**Scientist:** The target is an MJ1316 RNA cyclic group end recognition domain-containing protein from Thermodesulfobacteriota: MTPIQDLLNRIQWDPVFSKADFRIGYYDRLEDAIFFVSPKQVLQEKGDHFSVRIIDDEGVSHMVPLHRIKAVYRNGKPIWKRDR

The starting design is an antibody Fv: VH: QVQLTESGPGLVAPSQSLSITCTVSGFELIFFNVHWVRQPPGKGLEWLVVIKLNGGTYYNSALKSRLSISKDNSKSQVFLKMNSLQTDDTAMYYCARSYRLDYWGQGTTLTVSS VL: DIELTQSPATLSVTPGDSVSLSCRASQSVGKSLHWYQQKSHESPRLLIKYGKKRASGIPSRFSGSGSGTDFTLSINSVETEDFGMYFCQQRYDFLLTFGGGTKLEIK

Here is the predicted structure of the unmutated complex.
Amino acid sequence: MTPIQDLLNRIQWDPVFSKADFRIGYYDRLEDAIFFVSPKQVLQEKGDHFSVRIIDDEGVSHMVPLHRIKAVYRNGKPIWKRDR
Amino acid sequence: QVQLTESGPGLVAPSQSLSITCTVSGFELIFFNVHWVRQPPGKGLEWLVVIKLNGGTYYNSALKSRLSISKDNSKSQVFLKMNSLQTDDTAMYYCARSYRLDYWGQGTTLTVSS
Amino acid sequence: DIELTQSPATLSVTPGDSVSLSCRASQSVGKSLHWYQQKSHESPRLLIKYGKKRASGIPSRFSGSGSGTDFTLSINSVETEDFGMYFCQQRYDFLLTFGGGTKLEIK
Repeated sequence: MTPIQDLLNRIQWDPVFSKADFRIGYYDRLEDAIFFVSPKQVLQEKGDHFSVRIIDDEGVSHMVPLHRIKAVYRNGKPIWKRDR
Repeated sequence: QVQLTESGPGLVAPSQSLSITCTVSGFELIFFNVHWVRQPPGKGLEWLVVIKLNGGTYYNSALKSRLSISKDNSKSQVFLKMNSLQTDDTAMYYCARSYRLDYWGQGTTLTVSS
Repeated sequence: DIELTQSPATLSVTPGDSVSLSCRASQSVGKSLHWYQQKSHESPRLLIKYGKKRASGIPSRFSGSGSGTDFTLSINSVETEDFGMYFCQQRYDFLLTFGGGTKLEIK
């Protein structure tokens, strides 16, 4: 299975692959729920291999460990999932 | 768009059991918790139970002996059972999503009467 | 067990008045307190989450403040559509409780 960091990089920078509608699912511990965001809401810091910054639909920033990214959909189809 | 819709029997005799169903759309039950909340006529809100995205359950301790919750993820349905109904169980019954209850159904009325 | 006490029980106002509704917790709930509006014959609607953040689509005349045990919902310049019930709700562990509600009614 592709490491999630490699998939996020591909979504961000691959000029052909990135031309799709992506939904990235992350676990929010406070809500005990999995929320979905678009790639533009996911910000990767240079040199940070363990977390991303997610800006939710209300503009609130969350620092999300990569292990809490649980699913990725491309054009409505699941292309990546994490069981735990 | 997110929707929750409750369906139930409407009228039930005392000592019988309630079965009500929450049907959801616009999200999957494997990603969100679903709660049941009731409201007697003219009164406040009482939280009953949650079923979590992973299937775990937590009940209002005062009602736990009479409540049971389950779900079918593939059918997008959550099921609530309540046994030994009495007239003071008469209420509007709602299902709602997540712990901040950001989406609610329109409710289904239960009347417990002879 | 955490109790939520809402006051006043009823608040009678004229449209255009500004009001504050109180919710007091028997012990600290941090920021895990949410406010709901319920109009007659409708389901509750989330207004304010985590003590102070307006939910999506909620007018700016609604605001929340407080933390720990004392929380306030403020409505600046009440409109006729605002009359109804207001409930606070807290979460402790996986259990939820609601306050008894404040009725906002026309004077």

How does it sit?

**Colleague:** Numbering is sequential along each chain, and residues without VH or VL are the target's. VH Phe31 pairs backbones with Ile34 and lies against Ile34 and Phe36 on a strand. In the adjoining loop, Glu31 forms a salt bridge with VH Arg100, and Asp32 with VH Lys52. VL Lys49 pairs with Glu58. These structures, and every gain, loss or unchanged result, are computed rather than measured.

**Scientist:** The first trial is VH Ser98Leu, at a serine that grazes Glu31. What happens?

**Colleague:** Predicted affinity decreases. Leucine finds no steady contact, and VH Arg100 leaves Glu31 for Tyr26, Asp28 and Phe35. In these surroundings, the added bulk may rearrange the binder's loop.

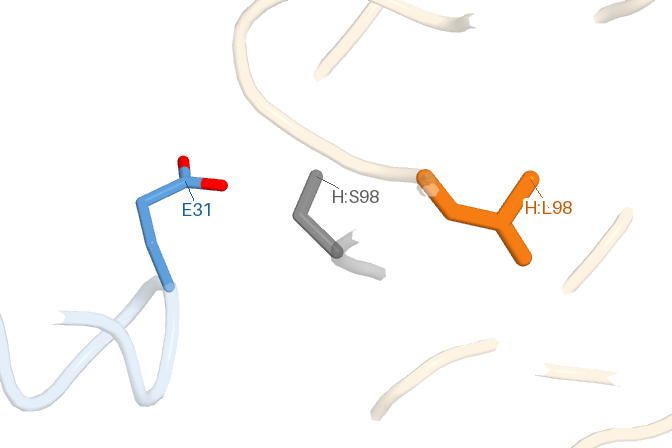
VH Ser98Leu beside Glu31, with the old side chain gray, the new one orange and target residues blue. Each close-up shows one of several predicted models, with close polar atoms joined by dashes; a bond that most other predictions lack is treated as absent in the text.

**Scientist:** What about VH Asn33Phe/VH Leu53Pro/VL Arg54Lys? The asparagine hydrogen-bonds to Asp32, the leucine touches Asp32 and Ile34, and the arginine has no lasting target contact.

**Colleague:** Predicted affinity decreases sharply, and no reliable pose emerges. Lost bonds to Asp32 might contribute, but the three effects cannot be separated.

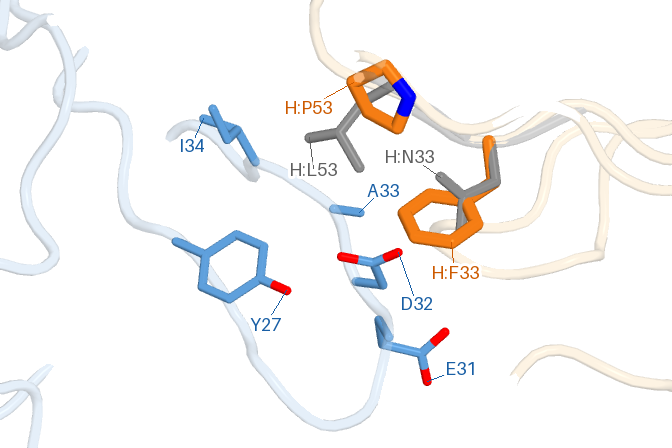
VH Asn33Phe/VH Leu53Pro overlaid on the baseline pose, near Tyr27, Asp32 and Ile34.

**Scientist:** And VL Tyr50Lys, where tyrosine hydrogen-bonds to Glu31?

**Colleague:** There is a large decrease in predicted affinity, with the binder's placement uncertain. Lysine complements glutamate's charge, but probably cannot replace a rigid ring holding a hydroxyl in position.

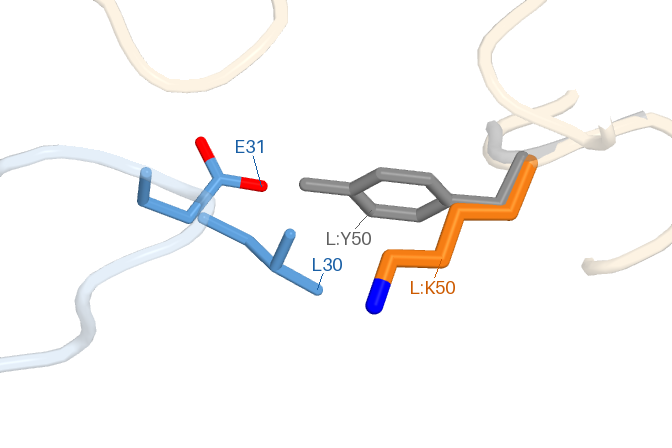
VL Tyr50Lys overlaid on the baseline pose, near Leu30 and Glu31.

**Scientist:** How does VH Ser98His fare, at the serine skimming Glu31?

**Colleague:** Predicted affinity decreases steeply. Without a dependable pose, one can only suspect that the stiff, polar ring fits poorly.

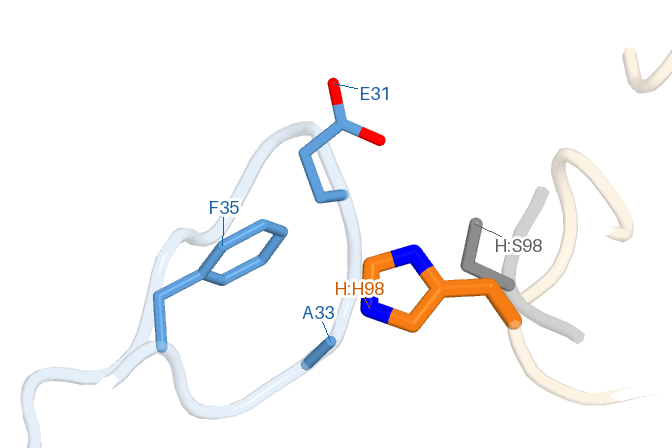
VH Ser98His with Glu31, Ala33 and Phe35.

**Scientist:** VL Lys53Phe replaces a lysine brushing Glu58 and Val60. What follows?

**Colleague:** A decrease in predicted affinity. Phenylalanine makes no stable contact, and the lysine may have offered loose electrostatic attraction to Glu58.

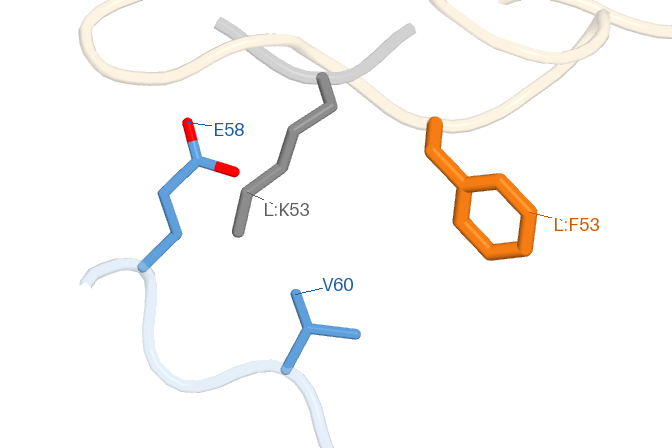
VL Lys53Phe with Glu58 and Val60.

**Scientist:** What of VL Arg91Thr? That arginine hydrogen-bonds to the backbone of Leu30.

**Colleague:** Predicted affinity decreases here too. Threonine has no steady partner, presumably being too short to reach that backbone.

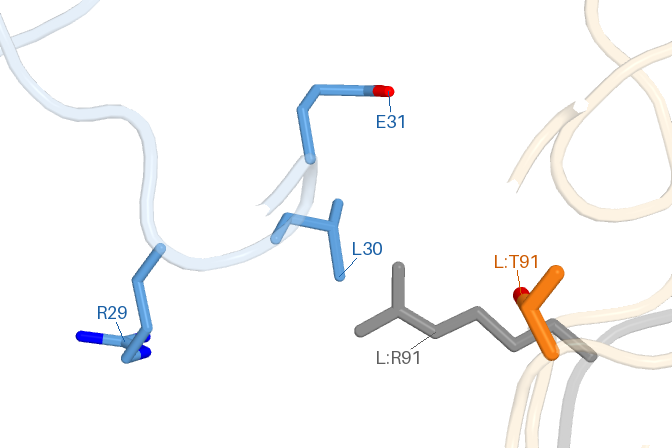
VL Arg91Thr with Arg29, Leu30 and Glu31.

**Scientist:** Next is VH Phe32Tyr/VH Tyr99Arg/VH Arg100Asp. The phenylalanine rests on Ala33 and Phe35, the tyrosine on Asp32, and the arginine pairs with Glu31.

**Colleague:** Together they decrease predicted affinity greatly, leaving the pose unresolved. Aspartate could repel Glu31, though this trial does not isolate it.

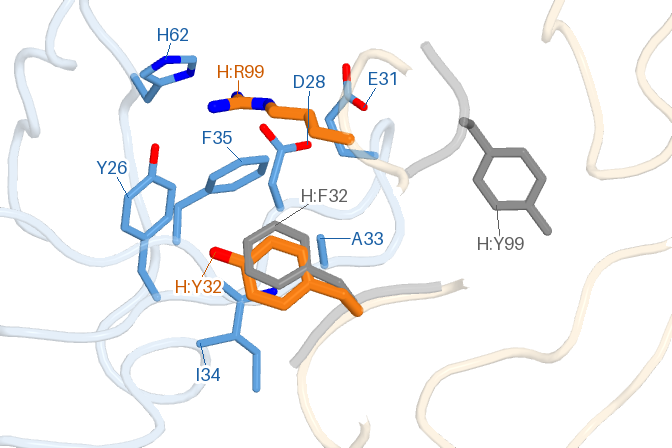
VH Phe32Tyr/VH Tyr99Arg overlaid on the baseline pose, near Glu31, Ala33 and Phe35.

**Scientist:** And VH Ile30Leu/VH Phe32Trp/VL Tyr50Pro? The isoleucine just reaches Ile34, the phenylalanine covers Ala33 and Phe35, and the tyrosine bonds to Glu31.

**Colleague:** Predicted affinity decreases markedly. Tryptophan keeps both contacts, while leucine and proline hold none. The missing Glu31 bond is a plausible cause, consistent with VL Tyr50Lys, but the other changes may contribute.

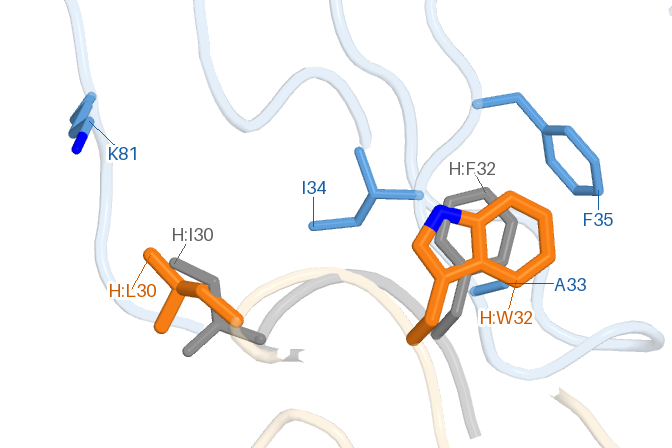
VH Ile30Leu/VH Phe32Trp with Ala33, Ile34 and Phe35.

**Scientist:** What about VH Asn33Pro/VH Lys52Arg/VH Leu53Ile? The old residues meet Asp32 through hydrogen bonds, a salt bridge and packing, respectively, and the leucine also touches Ile34.

**Colleague:** Predicted affinity increases, and all three changes enter the baseline. Proline nestles against Asp32 and Ala33, arginine keeps the salt bridge while adding packing, and isoleucine meets Tyr27 and Ile34. Elsewhere, VH Ser98 and the VH Arg100 backbone gain hydrogen bonds to Glu31, and VL Arg91 gains one to the backbone of Arg29. A closer fit around the loop seems to outweigh the asparagine's lost bonds, though no single change can take the credit.

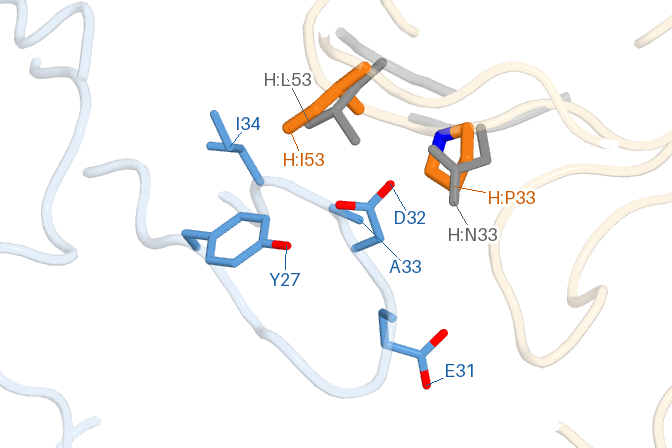
VH Asn33Pro/VH Leu53Ile with Tyr27, Asp32, Ala33 and Ile34.

**Scientist:** On that baseline, what does VH Phe32Lys do, replacing the ring against Ala33 and Phe35?

**Colleague:** It decreases predicted affinity. Lysine bonds to the backbone of Ile34, but both new Glu31 bonds disappear, and VH Pro33 loses Asp32. One added bond apparently cannot offset the loosening nearby.

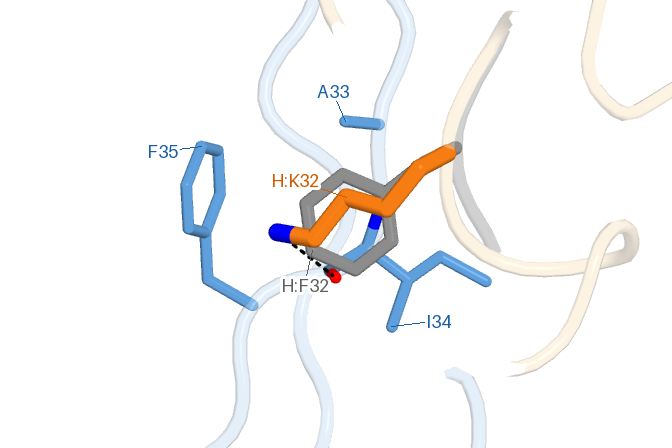
VH Phe32Lys with Ala33, Ile34 and Phe35.

**Scientist:** And VH Arg100Gly? The arginine now touches Glu31 and Phe35, holding Glu31 by a salt bridge and a backbone hydrogen bond.

**Colleague:** Predicted affinity decreases heavily, with no trustworthy pose. Glycine removes both charge and packing surface, and may also make the loop floppier.

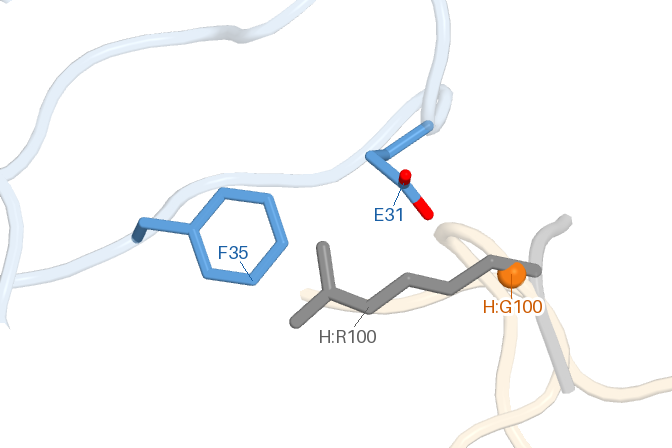
VH Arg100Gly overlaid on the baseline pose, near Glu31 and Phe35.

**Scientist:** Then comes VH Phe32Glu/VH Ile53Phe/VH Tyr99Lys. The phenylalanine contacts Ala33 and Phe35, the isoleucine Tyr27 and Ile34, and the tyrosine Glu31 and Asp32.

**Colleague:** The decrease in predicted affinity is large. Glutamate only skims the old partners, while the other two keep theirs, phenylalanine adding Asp32. VL Lys53 gains a salt bridge to Glu58, but VH Ser98 loses its bond to Glu31, and VL Arg91 its bond to Arg29. An acid beside a nonpolar patch may be part of the cost.

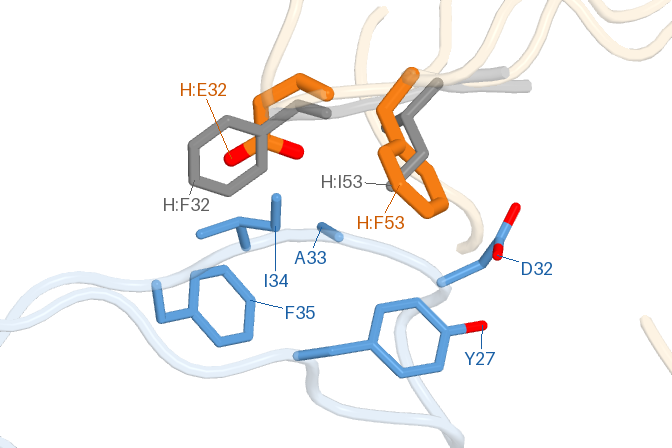
VH Phe32Glu/VH Ile53Phe with Tyr27 and Asp32 through Phe35.

**Scientist:** How about VH Tyr99Pro/VL Tyr50His/VL Ser56Tyr? The VH tyrosine lies against Glu31 and Asp32, the VL tyrosine touches Leu30 and bonds to Glu31, and the serine grazes Glu58.

**Colleague:** Predicted affinity decreases strongly. Proline touches Glu31 and Phe35, histidine retains the hydrogen bond without the packing, and the new tyrosine finds no partner. VH Phe32 also loses Ala33 and Phe35, so disrupted packing may be responsible.

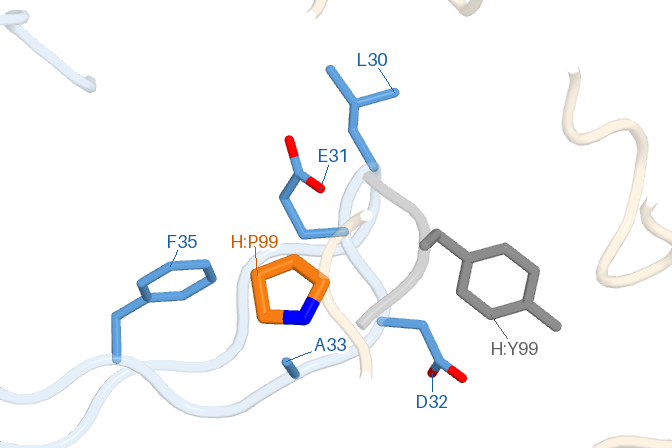
VH Tyr99Pro with Glu31, Asp32 and Phe35.

**Scientist:** And VH Phe31Tyr/VH Tyr99Met/VL Ser56Tyr? The phenylalanine sits on Ile34 and Phe36, the tyrosine on Glu31 and Asp32, and the serine brushes Glu58.

**Colleague:** Predicted affinity is essentially unchanged, so the baseline stays. VH Tyr31 preserves the old contacts and adds a hydrogen bond to Tyr73, methionine touches only Glu31, and VL Tyr56 has no steady contact. Two hydrogen bonds to Glu31 vanish elsewhere, so gains and losses may cancel.

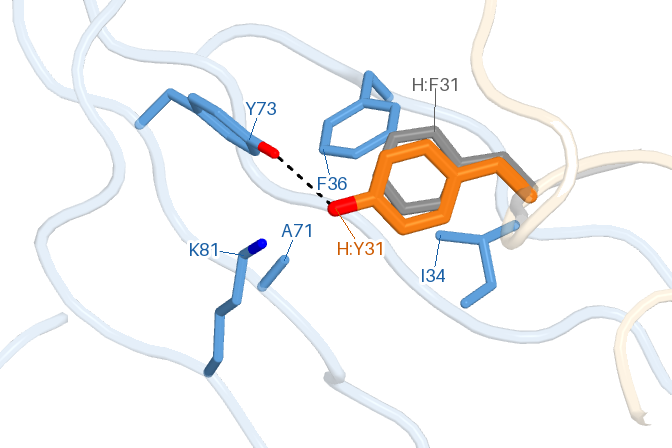
VH Phe31Tyr with Ile34, Phe36 and Tyr73.

**Scientist:** What follows from VH Phe31Ile/VH Tyr99Pro/VH Arg100Met? These replace the ring on Ile34 and Phe36, the ring on Glu31 and Asp32, and the charge paired with Glu31.

**Colleague:** A steep decrease in predicted affinity, without a reliable placement. Methionine cannot form the salt bridge, and losing both rings could compound that.

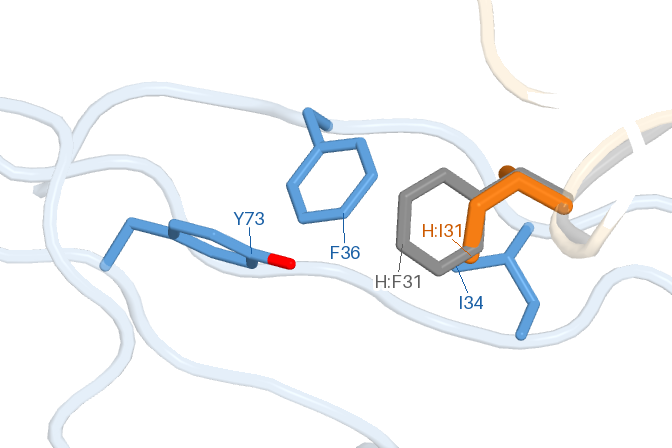
VH Phe31Ile overlaid on the baseline pose, near Ile34, Phe36 and Tyr73.

**Scientist:** What does VH Ser98Leu do on the present baseline, where the serine hydrogen-bonds to Glu31?

**Colleague:** Predicted affinity increases, and the change is carried forward. Leucine presses against Glu31 and Phe35, and VH Arg100 keeps its salt bridge, although VH Phe32 loses Ala33. The same change is unfavorable in the starting design, so the three changes adopted since probably position the loop to accommodate it.

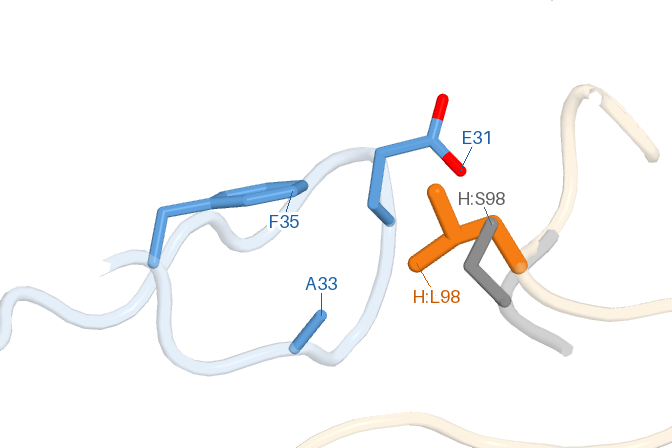
VH Ser98Leu with Glu31, Ala33 and Phe35.

**Scientist:** And VH Phe32Asn/VL Lys31Ser/VL Arg91Gly? The phenylalanine touches Phe35, the lysine skims Leu30, and the arginine bonds to the backbones of Arg29 and Leu30.

**Colleague:** Predicted affinity holds about level, and the baseline stands. None of the replacements keeps a steady contact, but VH Ile53 gains packing and a backbone hydrogen bond with Asp32. That may compensate, though the contacts do not fully explain this tolerance.

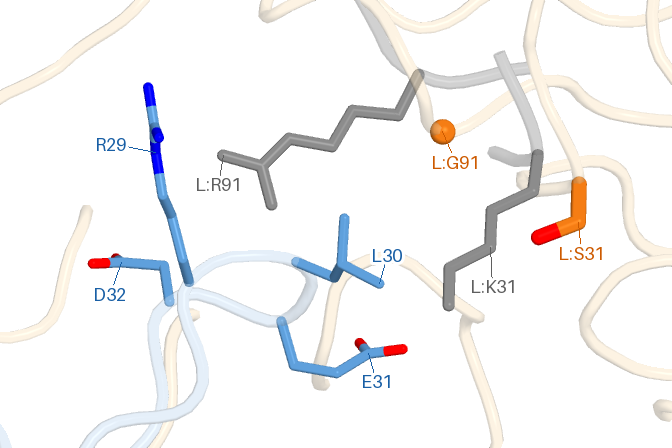
VL Lys31Ser/VL Arg91Gly with Arg29 through Asp32.

**Scientist:** Which design is best overall?

**Colleague:** The one carrying VH Asn33Pro/VH Lys52Arg/VH Leu53Ile/VH Ser98Leu, with a confident pose and a large increase in predicted affinity over the start: VH: QVQLTESGPGLVAPSQSLSITCTVSGFELIFFPVHWVRQPPGKGLEWLVVIRINGGTYYNSALKSRLSISKDNSKSQVFLKMNSLQTDDTAMYYCARLYRLDYWGQGTTLTVSS VL: DIELTQSPATLSVTPGDSVSLSCRASQSVGKSLHWYQQKSHESPRLLIKYGKKRASGIPSRFSGSGSGTDFTLSINSVETEDFGMYFCQQRYDFLLTFGGGTKLEIK

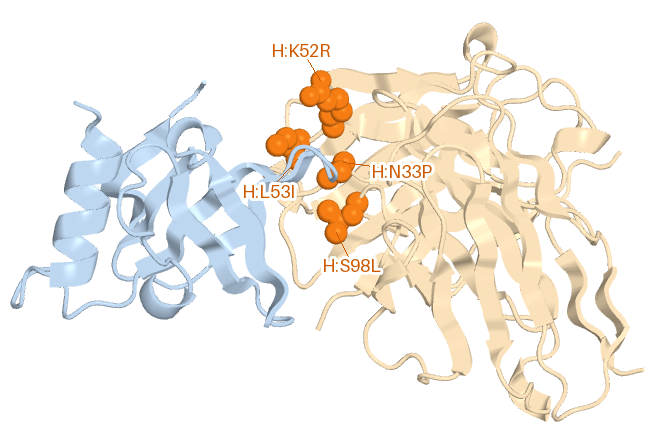
The whole final complex, with the target pale blue, the binder pale orange and side chains differing from the start as orange spheres.

**Scientist:** So what does this target want from a binder?

**Colleague:** The predictions favor positive charge and close packing around its acidic loop. Glu31 takes arginine at VH 100 and tyrosine at VL 50, with VH Tyr99 alongside. Around Asp32, they favor VH Pro33, VH Arg52 and the branched, nonpolar VH Ile53 as a set, and leucine at VH 98 once that set is present. An aromatic ring at VH 31 covers Ile34 and Phe36.

They argue against removing VH Arg100 or VL Tyr50, putting a charge at VH 32, and, at least in the starting design, histidine at VH 98, phenylalanine at VL 53 or threonine at VL 91. Still, VH Phe32 and VL Arg91 appear replaceable in one combination, so the priority is preserving the fit around Glu31 and Asp32.